A histidine near the end of a glycine-rich loop was the most distinctive residue of the site, on a response regulator receiver domain-containing protein from Acidimicrobiaceae. Around it lay acidic loop residues and the end of a helix.

Target sequence: MIVSDSTETRAEIASHLSLIEVQIIEVASGKDVRSYVERHEPDLVISDMQVGSMGGYAIVMDLRLEESGGRQGHTPVLLLLDRRADVFLARRCRAEGYLVKPISGIRLRKAVAALLEGRTFEDSAFRPIETSAR

The starting binder, a nanobody (VHH), had this sequence: QVQLAESGGGLVQAGGSLRLSCAASGRTSSLLRMGWFRQAPGKERDFVAGIYLKTGDIYYADSVKGRFTITRDNYKNTLYLQMDSLKPEDTAVYYCKGLEPYGGGDRYGNVWGQGTLVTVSS

Folding the sequences together gives this model.
Amino acid sequence: MIVSDSTETRAEIASHLSLIEVQIIEVASGKDVRSYVERHEPDLVISDMQVGSMGGYAIVMDLRLEESGGRQGHTPVLLLLDRRADVFLARRCRAEGYLVKPISGIRLRKAVAALLEGRTFEDSAFRPIETSAR
Amino acid sequence: QVQLAESGGGLVQAGGSLRLSCAASGRTSSLLRMGWFRQAPGKERDFVAGIYLKTGDIYYADSVKGRFTITRDNYKNTLYLQMDSLKPEDTAVYYCKGLEPYGGGDRYGNVWGQGTLVTVSS
Repeated sequence: MIVSDSTETRAEIASHLSLIEVQIIEVASGKDVRSYVERHEPDLVISDMQVGSMGGYAIVMDLRLEESGGRQGHTPVLLLLDRRADVFLARRCRAEGYLVKPISGIRLRKAVAALLEGRTFEDSAFRPIETSAR
Repeated sequence: QVQLAESGGGLVQAGGSLRLSCAASGRTSSLLRMGWFRQAPGKERDFVAGIYLKTGDIYYADSVKGRFTITRDNYKNTLYLQMDSLKPEDTAVYYCKGLEPYGGGDRYGNVWGQGTLVTVSS
């Protein structure tokens, strides 16, 4: 699932993912994410941090609540960040991954594969040094 | 391609226990995750529990935490659901689900078993 209010961003992400055949669902507004996840049960959500009505931080919180209630399985979230300053928010909400724009197709596909395997993905240029603890 | 077969359903009294099995066959090394879902009559399908096979991370719905336990046998490619302290509201058809790559690894798809009925009487 791709969540962004930018048609260009959704098309760019979908183009990068065309090299790995995945079912793509596009969502233009953060408020619609819960209902789309409930109906389609996607294996991964890719969301802008800044998306209309409900930002990426709130999207992660809402999806964890649905998982706990048994309405949906675990849905990993990959956040797309406009700024390096947003890395701490992506980590605080415990999103499974983040990438800082501009997005490369190679980094995106690596992030998607990792999250589908149950791993996390941090953009290597912004990963904290000396994180030996979990 | 992977095939899933559930077994172990049946009738049990409240407070009792059952163990469900989901045997995976075929290209089982390609599975990314497995899980259990259930559907009670007239209700939508609910998530019960799931596991990521490469990391071993396990997730439970709150309604079953502390009562249900996922385990696996890597050599038999079998996922187990141990269900303890069963309640009448646990009555449902239980389905095993898997996520696999196919088409040479460039596609991802869900595979489902046929389901096994669990009935919990009061």

All structures and effects on binding described here came from prediction, and none from a laboratory test. Residues were numbered sequentially along each chain, with no antibody numbering scheme. Every substitution was made in the binder, and each candidate was built from and compared with the best design so far, called the reference. The first reference was the starting nanobody, which the model could not place confidently on the target.

## Candidate 1

In comparison to the reference, the binder carrying Leu32Tyr + Tyr52His showed a predicted loss of affinity. CDR1 gained an aromatic ring and CDR2 exchanged one for a smaller, more polar ring. Neither design had a dependable pose, so contacts could not explain the loss.

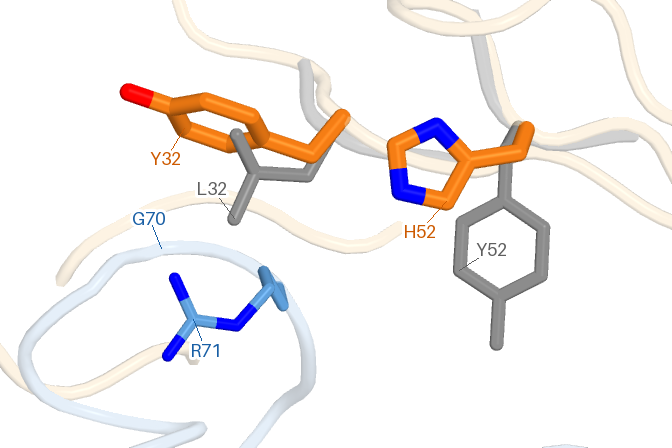
Leu32Tyr + Tyr52His near target Gly70 and Arg71, with the old binder laid onto the new pose; old side chains are gray, new ones orange and target residues blue. Dashes in these pictures mark polar contacts in a single prediction; some don't hold up in repeat predictions, and the text doesn't count them.

## Candidate 2

Thr55Ala + Tyr59Val + Leu99Tyr, compared with the reference, was predicted to reduce affinity. Two CDR2 side chains shrank while one in CDR3 grew. The binder's placement stayed uncertain, leaving no structural account of the result.

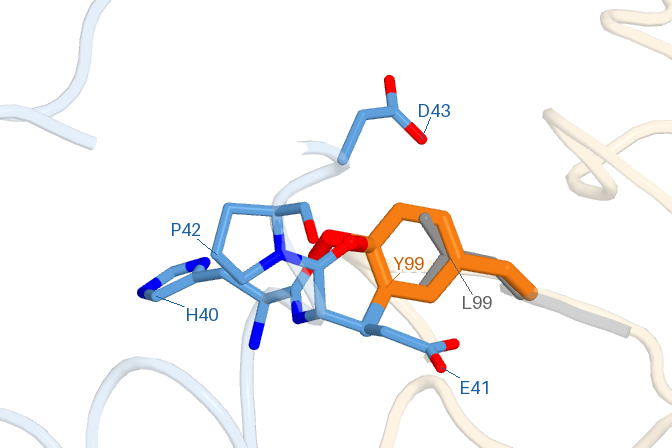
Leu99Tyr near target His40, Glu41, Pro42 and Asp43, with the old binder laid onto the new pose.

## Candidate 3

According to the structural model, Arg33Pro + Asn110Ser decreased binding. CDR1 lost a positive charge and took on a rigid backbone, while a polar CDR3 side chain was shortened. Again no trustworthy contacts were available to interpret, and the starting design remained the reference.

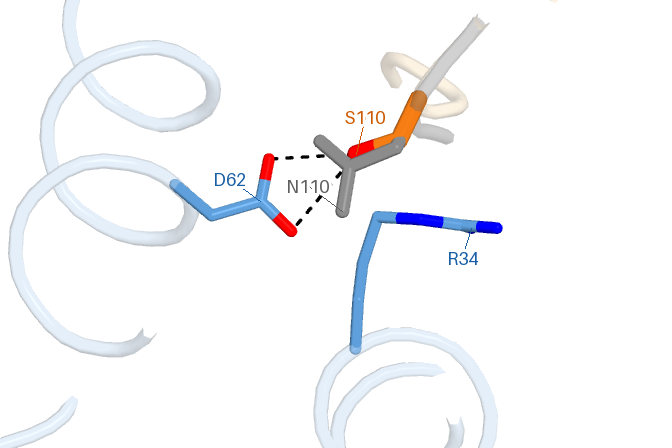
Asn110Ser near target Arg34 and Asp62, with the old binder overlaid on the new pose.

## Candidate 4

Asp106Pro + Arg107Lys was much stronger than the reference in predicted binding. The binder now had a defined pose, yet these CDR3 residues did little directly: Pro106 made no lasting contact and Lys107 only grazed target Gln23. Proline may have stiffened the loop, and removing a negative charge may have eased the approach to an acidic surface, but neither substitution was tested alone. Both were carried into the new reference.

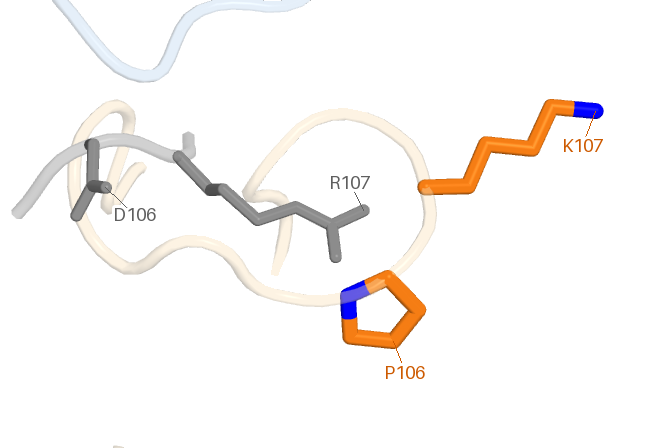
Asp106Pro + Arg107Lys, with the old binder laid onto the new pose and no target residue near enough to draw.

## Candidate 5

With Thr55Val + Asp57Lys + Tyr102Thr, the binder was predicted to grip the target about as well as the reference did. In CDR2, Val55 rested on target Gly118 and Arg119 as threonine had. Lys57 hydrogen-bonded to the backbone of target Gly118, which aspartate had only brushed, and binder Lys54 gained a salt bridge with target Glu117.

In CDR3, Thr102 gave up the tyrosine's packing on target Val22 and Leu116. Binder Leu32, Asp62 and Pro101 also lost contacts with target Glu117, Ser68 and Leu116, respectively. Gains and losses may have cancelled, and the reference was kept.

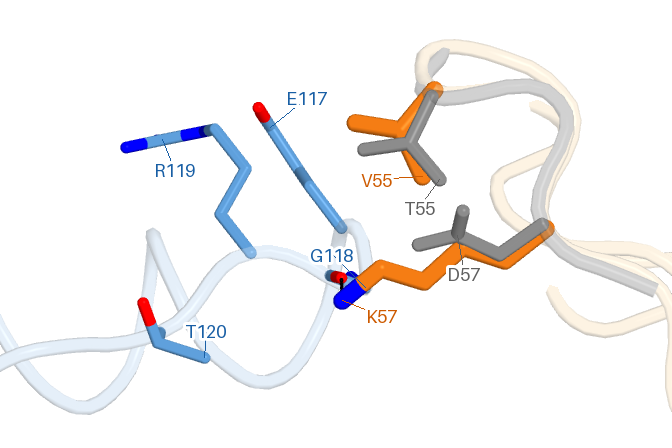
Thr55Val + Asp57Lys beside target Glu117, Gly118, Arg119 and Thr120.

## Candidate 6

Relative to the reference, the binder carrying Thr55Lys + Asp57His showed a large predicted loss of affinity. No reliable pose remained. Thr55 had lain against target Gly118 and Arg119, where a long, positive lysine might fit less well than compact threonine or valine. The histidine's share could not be separated.

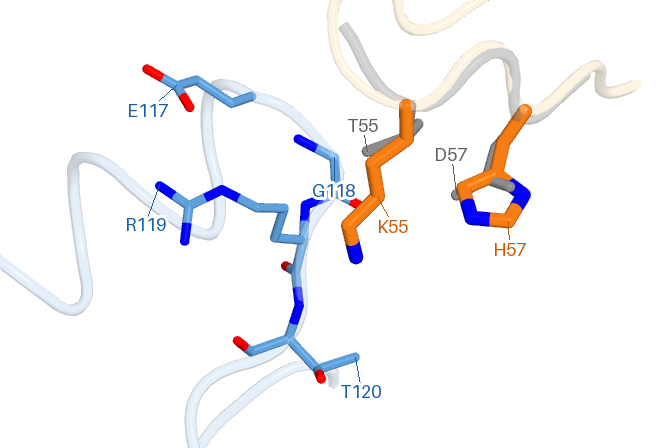
Thr55Lys + Asp57His laid onto the earlier pose, beside target Glu117, Gly118, Arg119 and Thr120.

## Candidate 7

Arg33Tyr + Asp57Arg was predicted to reduce affinity sharply compared with the reference. The model could no longer settle on a placement. Arg33 in CDR1 had hydrogen-bonded to the backbone of target His74, a reach that a stiff aromatic side chain probably could not reproduce. Asp57 had made only slight contact, although its bulkier replacement could also have interfered.

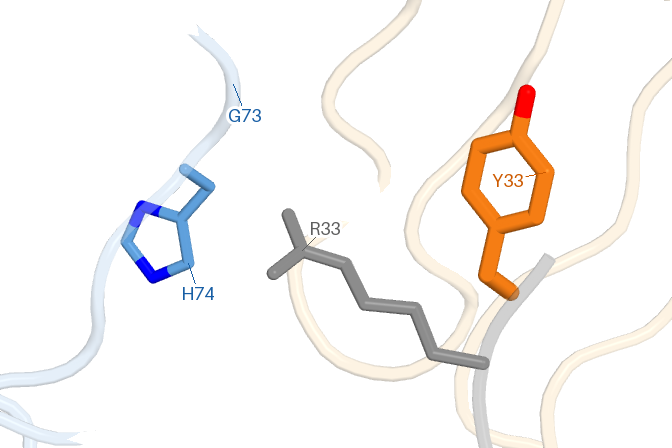
Arg33Tyr next to target Gly73 and His74.

## Candidate 8

According to the model, Lys54Gly + Leu99Phe + Tyr102Arg greatly decreased binding. The pose became uncertain after three packing residues changed together: Lys54 had lain on target Glu117, Leu99 on target Asp43, and Tyr102 on target Val22 and Leu116. Glycine removed a positive side chain beside an acid, phenylalanine added bulk, and arginine brought charge to a hydrophobic patch. Any of these could have contributed.

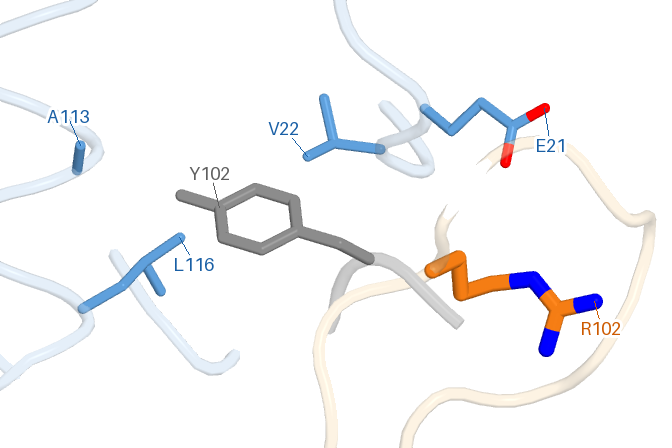
Tyr102Arg laid onto the earlier pose, near target Glu21, Val22, Ala113 and Leu116.

## Candidate 9

Tyr102Phe + Tyr108Ser was far weaker than the reference in predicted binding. The two CDR3 tyrosines had packed on target Val22 and Leu116 and on target Gln23, respectively, and the candidate had no dependable pose. Phenylalanine kept the ring at 102, and even threonine had been tolerated there in candidate 5. Losing the ring at 108 therefore seemed the likelier cause, though this was not isolated.

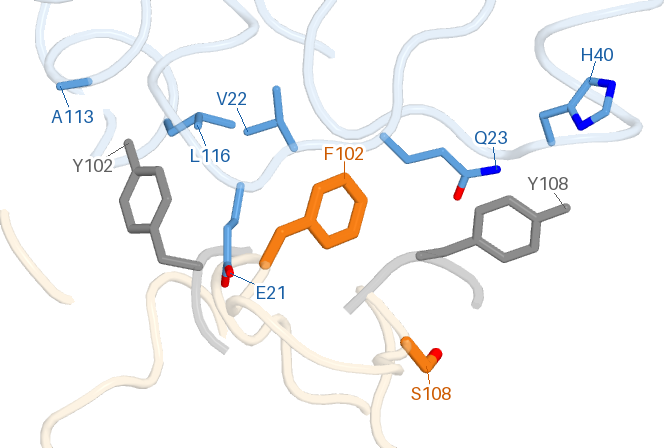
Tyr102Phe + Tyr108Ser laid onto the earlier pose, near target Glu21, Val22, Gln23, His40, Ala113 and Leu116.

## Candidate 10

With Arg33Asn + Asn110His, the binder was predicted to grip the target much worse than the reference did. Its position became unresolved. Asparagine was probably too short to replace the arginine's hydrogen bond to the backbone of target His74. Asn110 had only skimmed target Asp43, and the effect of histidine there could not be read.

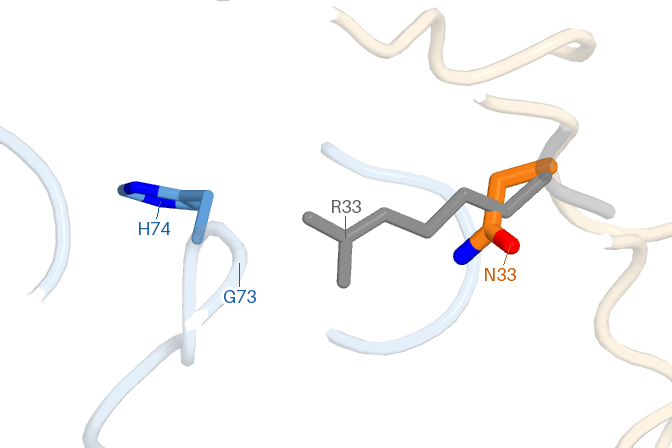
Arg33Asn laid onto the earlier pose, beside target Gly73 and His74.

## Candidate 11

In comparison to the reference, the binder carrying Arg33Lys + Gly104Leu showed a predicted loss of affinity. Lys33 kept the charge but only grazed target Asp43 and His74, without the backbone hydrogen bond. Leu104 touched target Glu21 as lightly as glycine had, and binder Pro101 came off target Leu116. Charge alone seemed insufficient at 33, where arginine's longer reach and guanidinium group may have mattered.

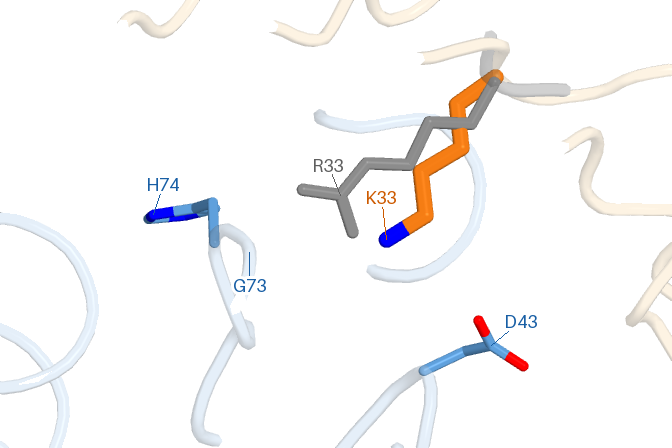
Arg33Lys near target Asp43, Gly73 and His74.

## Candidate 12

Arg33Gln + Lys54Arg + Asp57Asn, compared with the reference, was predicted to reduce affinity greatly. Gln33 hydrogen-bonded to the backbone of target Leu116 in place of His74. Arg54 kept the packing on target Glu117 and added a salt bridge, while Asn57 still only brushed target Gly118.

Binder Lys107 and Tyr108 gained packing on target Glu21 and Leu116, respectively, and binder Pro101 lost its own on target Leu116. These contacts did not readily explain so large a drop, though the link from position 33 to target His74 was again missing.

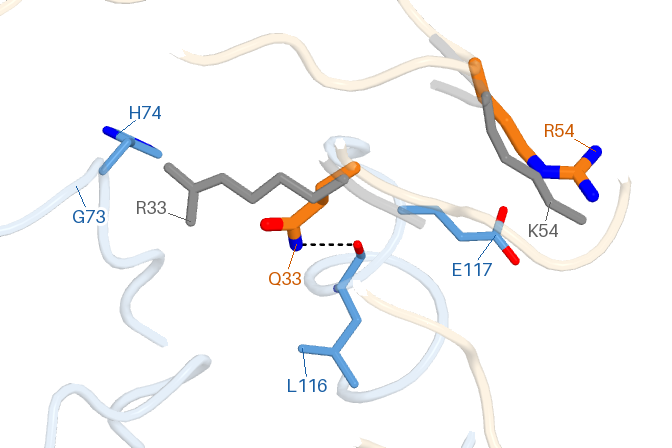
Arg33Gln + Lys54Arg near target Gly73, His74, Leu116 and Glu117.

## Candidate 13

According to the structural model, Thr55Val + Asn110His increased binding. His110 packed on and hydrogen-bonded to target Asp43, which the smaller asparagine had hardly reached. Val55 kept the packing on target Gly118 and Arg119, and binder Lys54 formed a salt bridge with target Glu117, as in candidate 5.

The gain could not be assigned to either substitution, but it suggested that Arg33Asn had been the liability in candidate 10. This candidate became the reference.

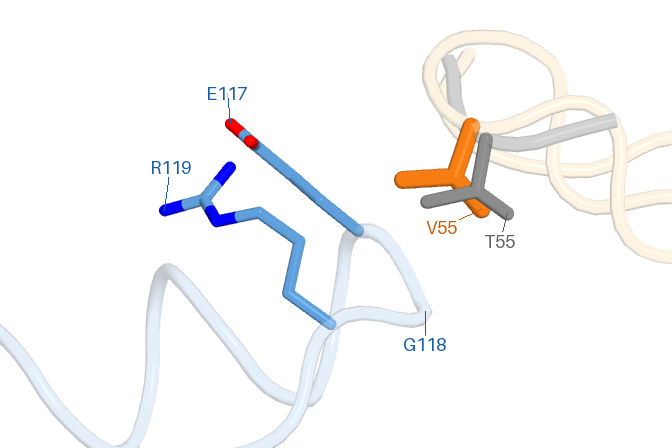
Thr55Val beside target Glu117, Gly118 and Arg119.

## Candidate 14

Leu32Phe + Tyr102Arg was far weaker in predicted binding than the reference. The model gave no secure placement. Leu32 in CDR1 had packed on target Leu116 and Glu117 at the helix end, where a rigid ring may have been too large. Tyr102 had by then only lightly touched target Glu21, Ala113 and Leu116, but arginine there accompanied a large loss for the second time.

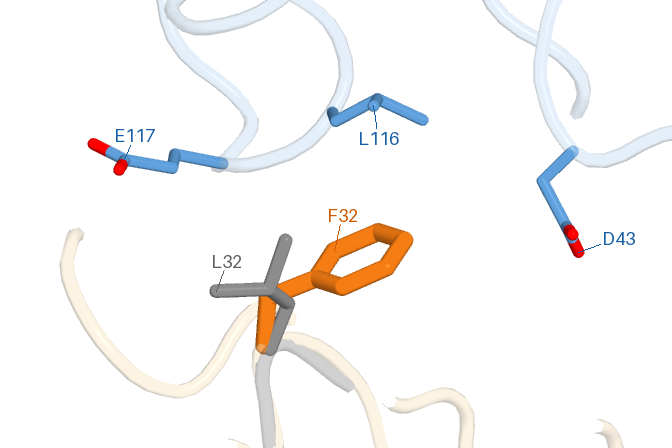
Leu32Phe laid onto the earlier pose, near target Asp43, Leu116 and Glu117.

## Candidate 15

With Leu32Lys + Asp57Asn, the binder was predicted to grip the target much worse than the reference did. The pose again became unreliable. Lysine might have paired with target Glu117, but it replaced a branched hydrophobic side chain lying against target Leu116, a plausible cost. Asn57, which replaced a marginal contact with target Gly118, had also appeared in candidate 12 and could not be excluded.

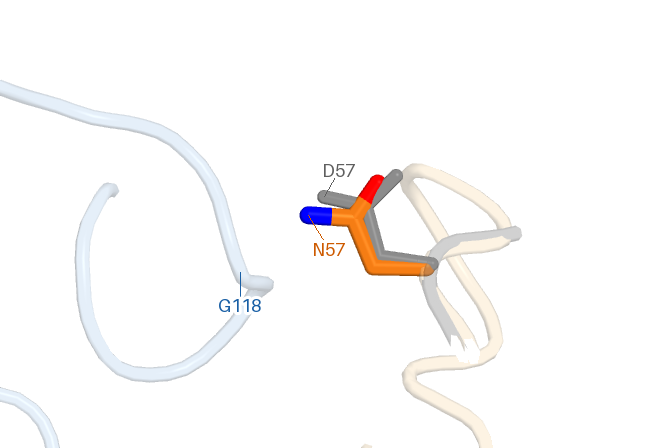
Asp57Asn laid onto the earlier pose, next to target Gly118.

## Candidate 16

Relative to the reference, the binder carrying Asp57Lys + Pro101Val + Gly105Thr showed a predicted gain in affinity. Lys57 again hydrogen-bonded to the backbone of target Gly118, as an amine can and a carboxylate cannot do with a carbonyl. Val101 made no lasting contact, where proline had grazed target Glu21 and Leu116.

Gly105 had only brushed target Gln23, whereas Thr105 packed on target Ile20 and Glu21, and binder Pro106 gained a backbone-to-backbone hydrogen bond with target Glu21. CDR3 appeared to sit more closely along this loop. All three substitutions, inseparable in effect, passed into the new reference.

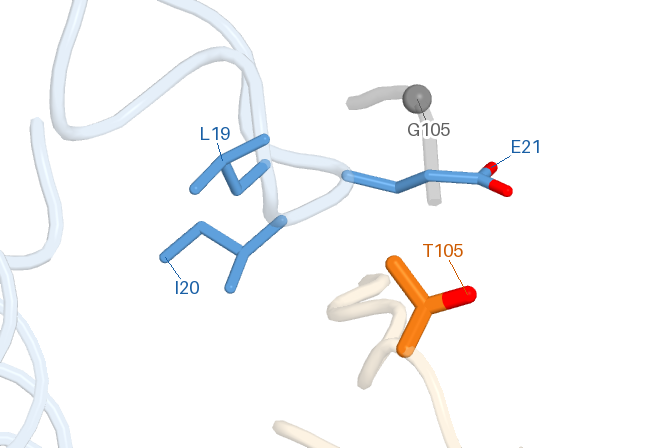
Gly105Thr near target Leu19, Ile20 and Glu21, with the old binder laid onto the new pose.

## Candidate 17

Tyr59Ser + Tyr108Asn, compared with the reference, was predicted to reduce affinity. Tyr59 in CDR2 had packed on target His74, whereas serine only grazed it and target Glu67. Tyr108 had covered target Val22 and Leu116 and shared a backbone hydrogen bond with target Glu21; asparagine kept none of this.

Binder Lys57 switched its hydrogen bond from target Gly118 to His74, and binder Leu32 and Thr105 came off target Glu117 and Ile20, respectively. New contacts from binder Tyr52 to target Leu116 and binder Lys97 to target Glu41 apparently did not make up for the two rings.

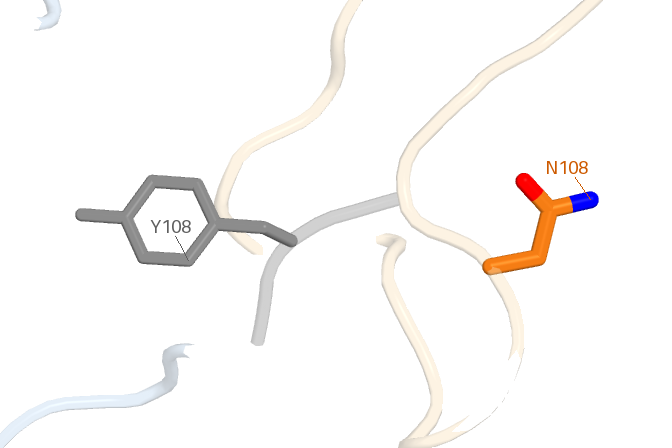
Tyr108Asn, with the old binder laid onto the new pose and no target residue within drawing range.

## Candidate 18

According to the model, Lys57Ile + Glu100Ser left binding essentially unaffected. Ile57 could not hydrogen-bond to target Gly118 and only brushed it, while binder Tyr59 gained a hydrogen bond to target His74. Position 100 in CDR3 had no stable contact before or after. The lysine's bond thus seemed replaceable, and the reference was kept.

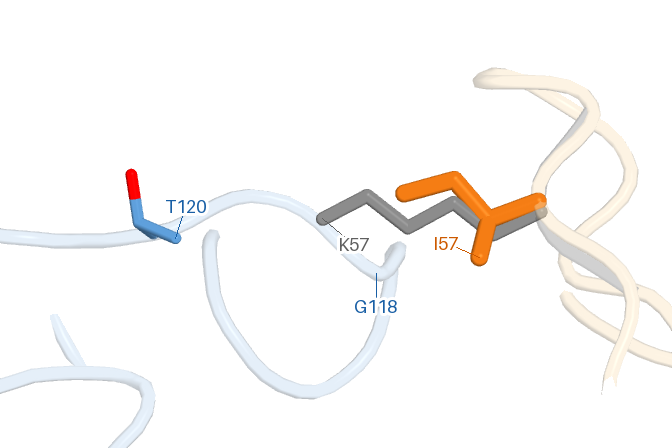
Lys57Ile near target Gly118 and Thr120.

## The resulting design

Candidate 16 was the overall best, with a confidently modelled interface and far stronger predicted binding than the start. It carried Thr55Val + Asp57Lys + Pro101Val + Gly105Thr + Asp106Pro + Arg107Lys + Asn110His.

Final sequence: QVQLAESGGGLVQAGGSLRLSCAASGRTSSLLRMGWFRQAPGKERDFVAGIYLKVGKIYYADSVKGRFTITRDNYKNTLYLQMDSLKPEDTAVYYCKGLEVYGGTPKYGHVWGQGTLVTVSS

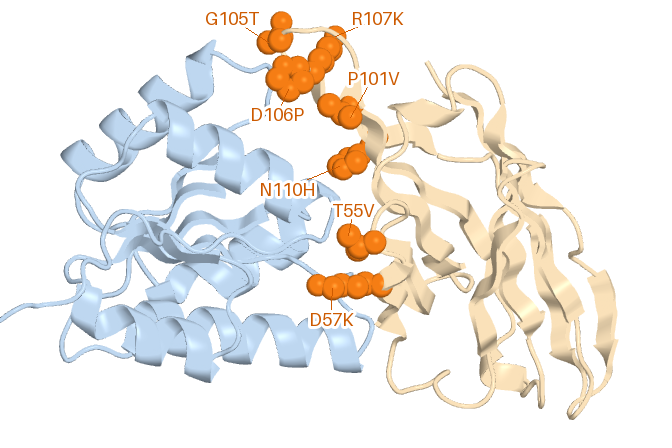
The whole final complex, with the target pale blue, the binder pale orange and side chains that differ from the start as orange spheres.

## What the predictions favored

At target His74, the predictions favored binder Arg33 for the backbone hydrogen bond, with the rings of binder Tyr52 and Tyr59 against the histidine. At target Leu116 to Gly118, they favored a binder with leucine at 32, a compact side chain at 55, and Lys54 paired with target Glu117. Along target Ile20 to Val22, the preferred CDR3 combined Thr105, Pro106, Lys107 and an aromatic Tyr108, joining packing with backbone hydrogen bonds. Target Asp43 was met by binder Leu99 and His110.

The binder's framework also took part, although it was never varied: Arg45 formed a salt bridge with target Glu41, Phe47 lay on target Gly70, Gln72 and Gly73, and Asp62 contacted target Ser68.

The predictions argued against replacing binder Arg33, even with lysine, against aromatic or charged residues at 32, against lysine at 55 or arginine at 102, and against small polar replacements for Tyr59 and Tyr108. Position 57 accommodated lysine or isoleucine, while histidine, arginine and asparagine there appeared only in candidates predicted to be much weaker. Every candidate combined substitutions, so each single-position preference remained an inference.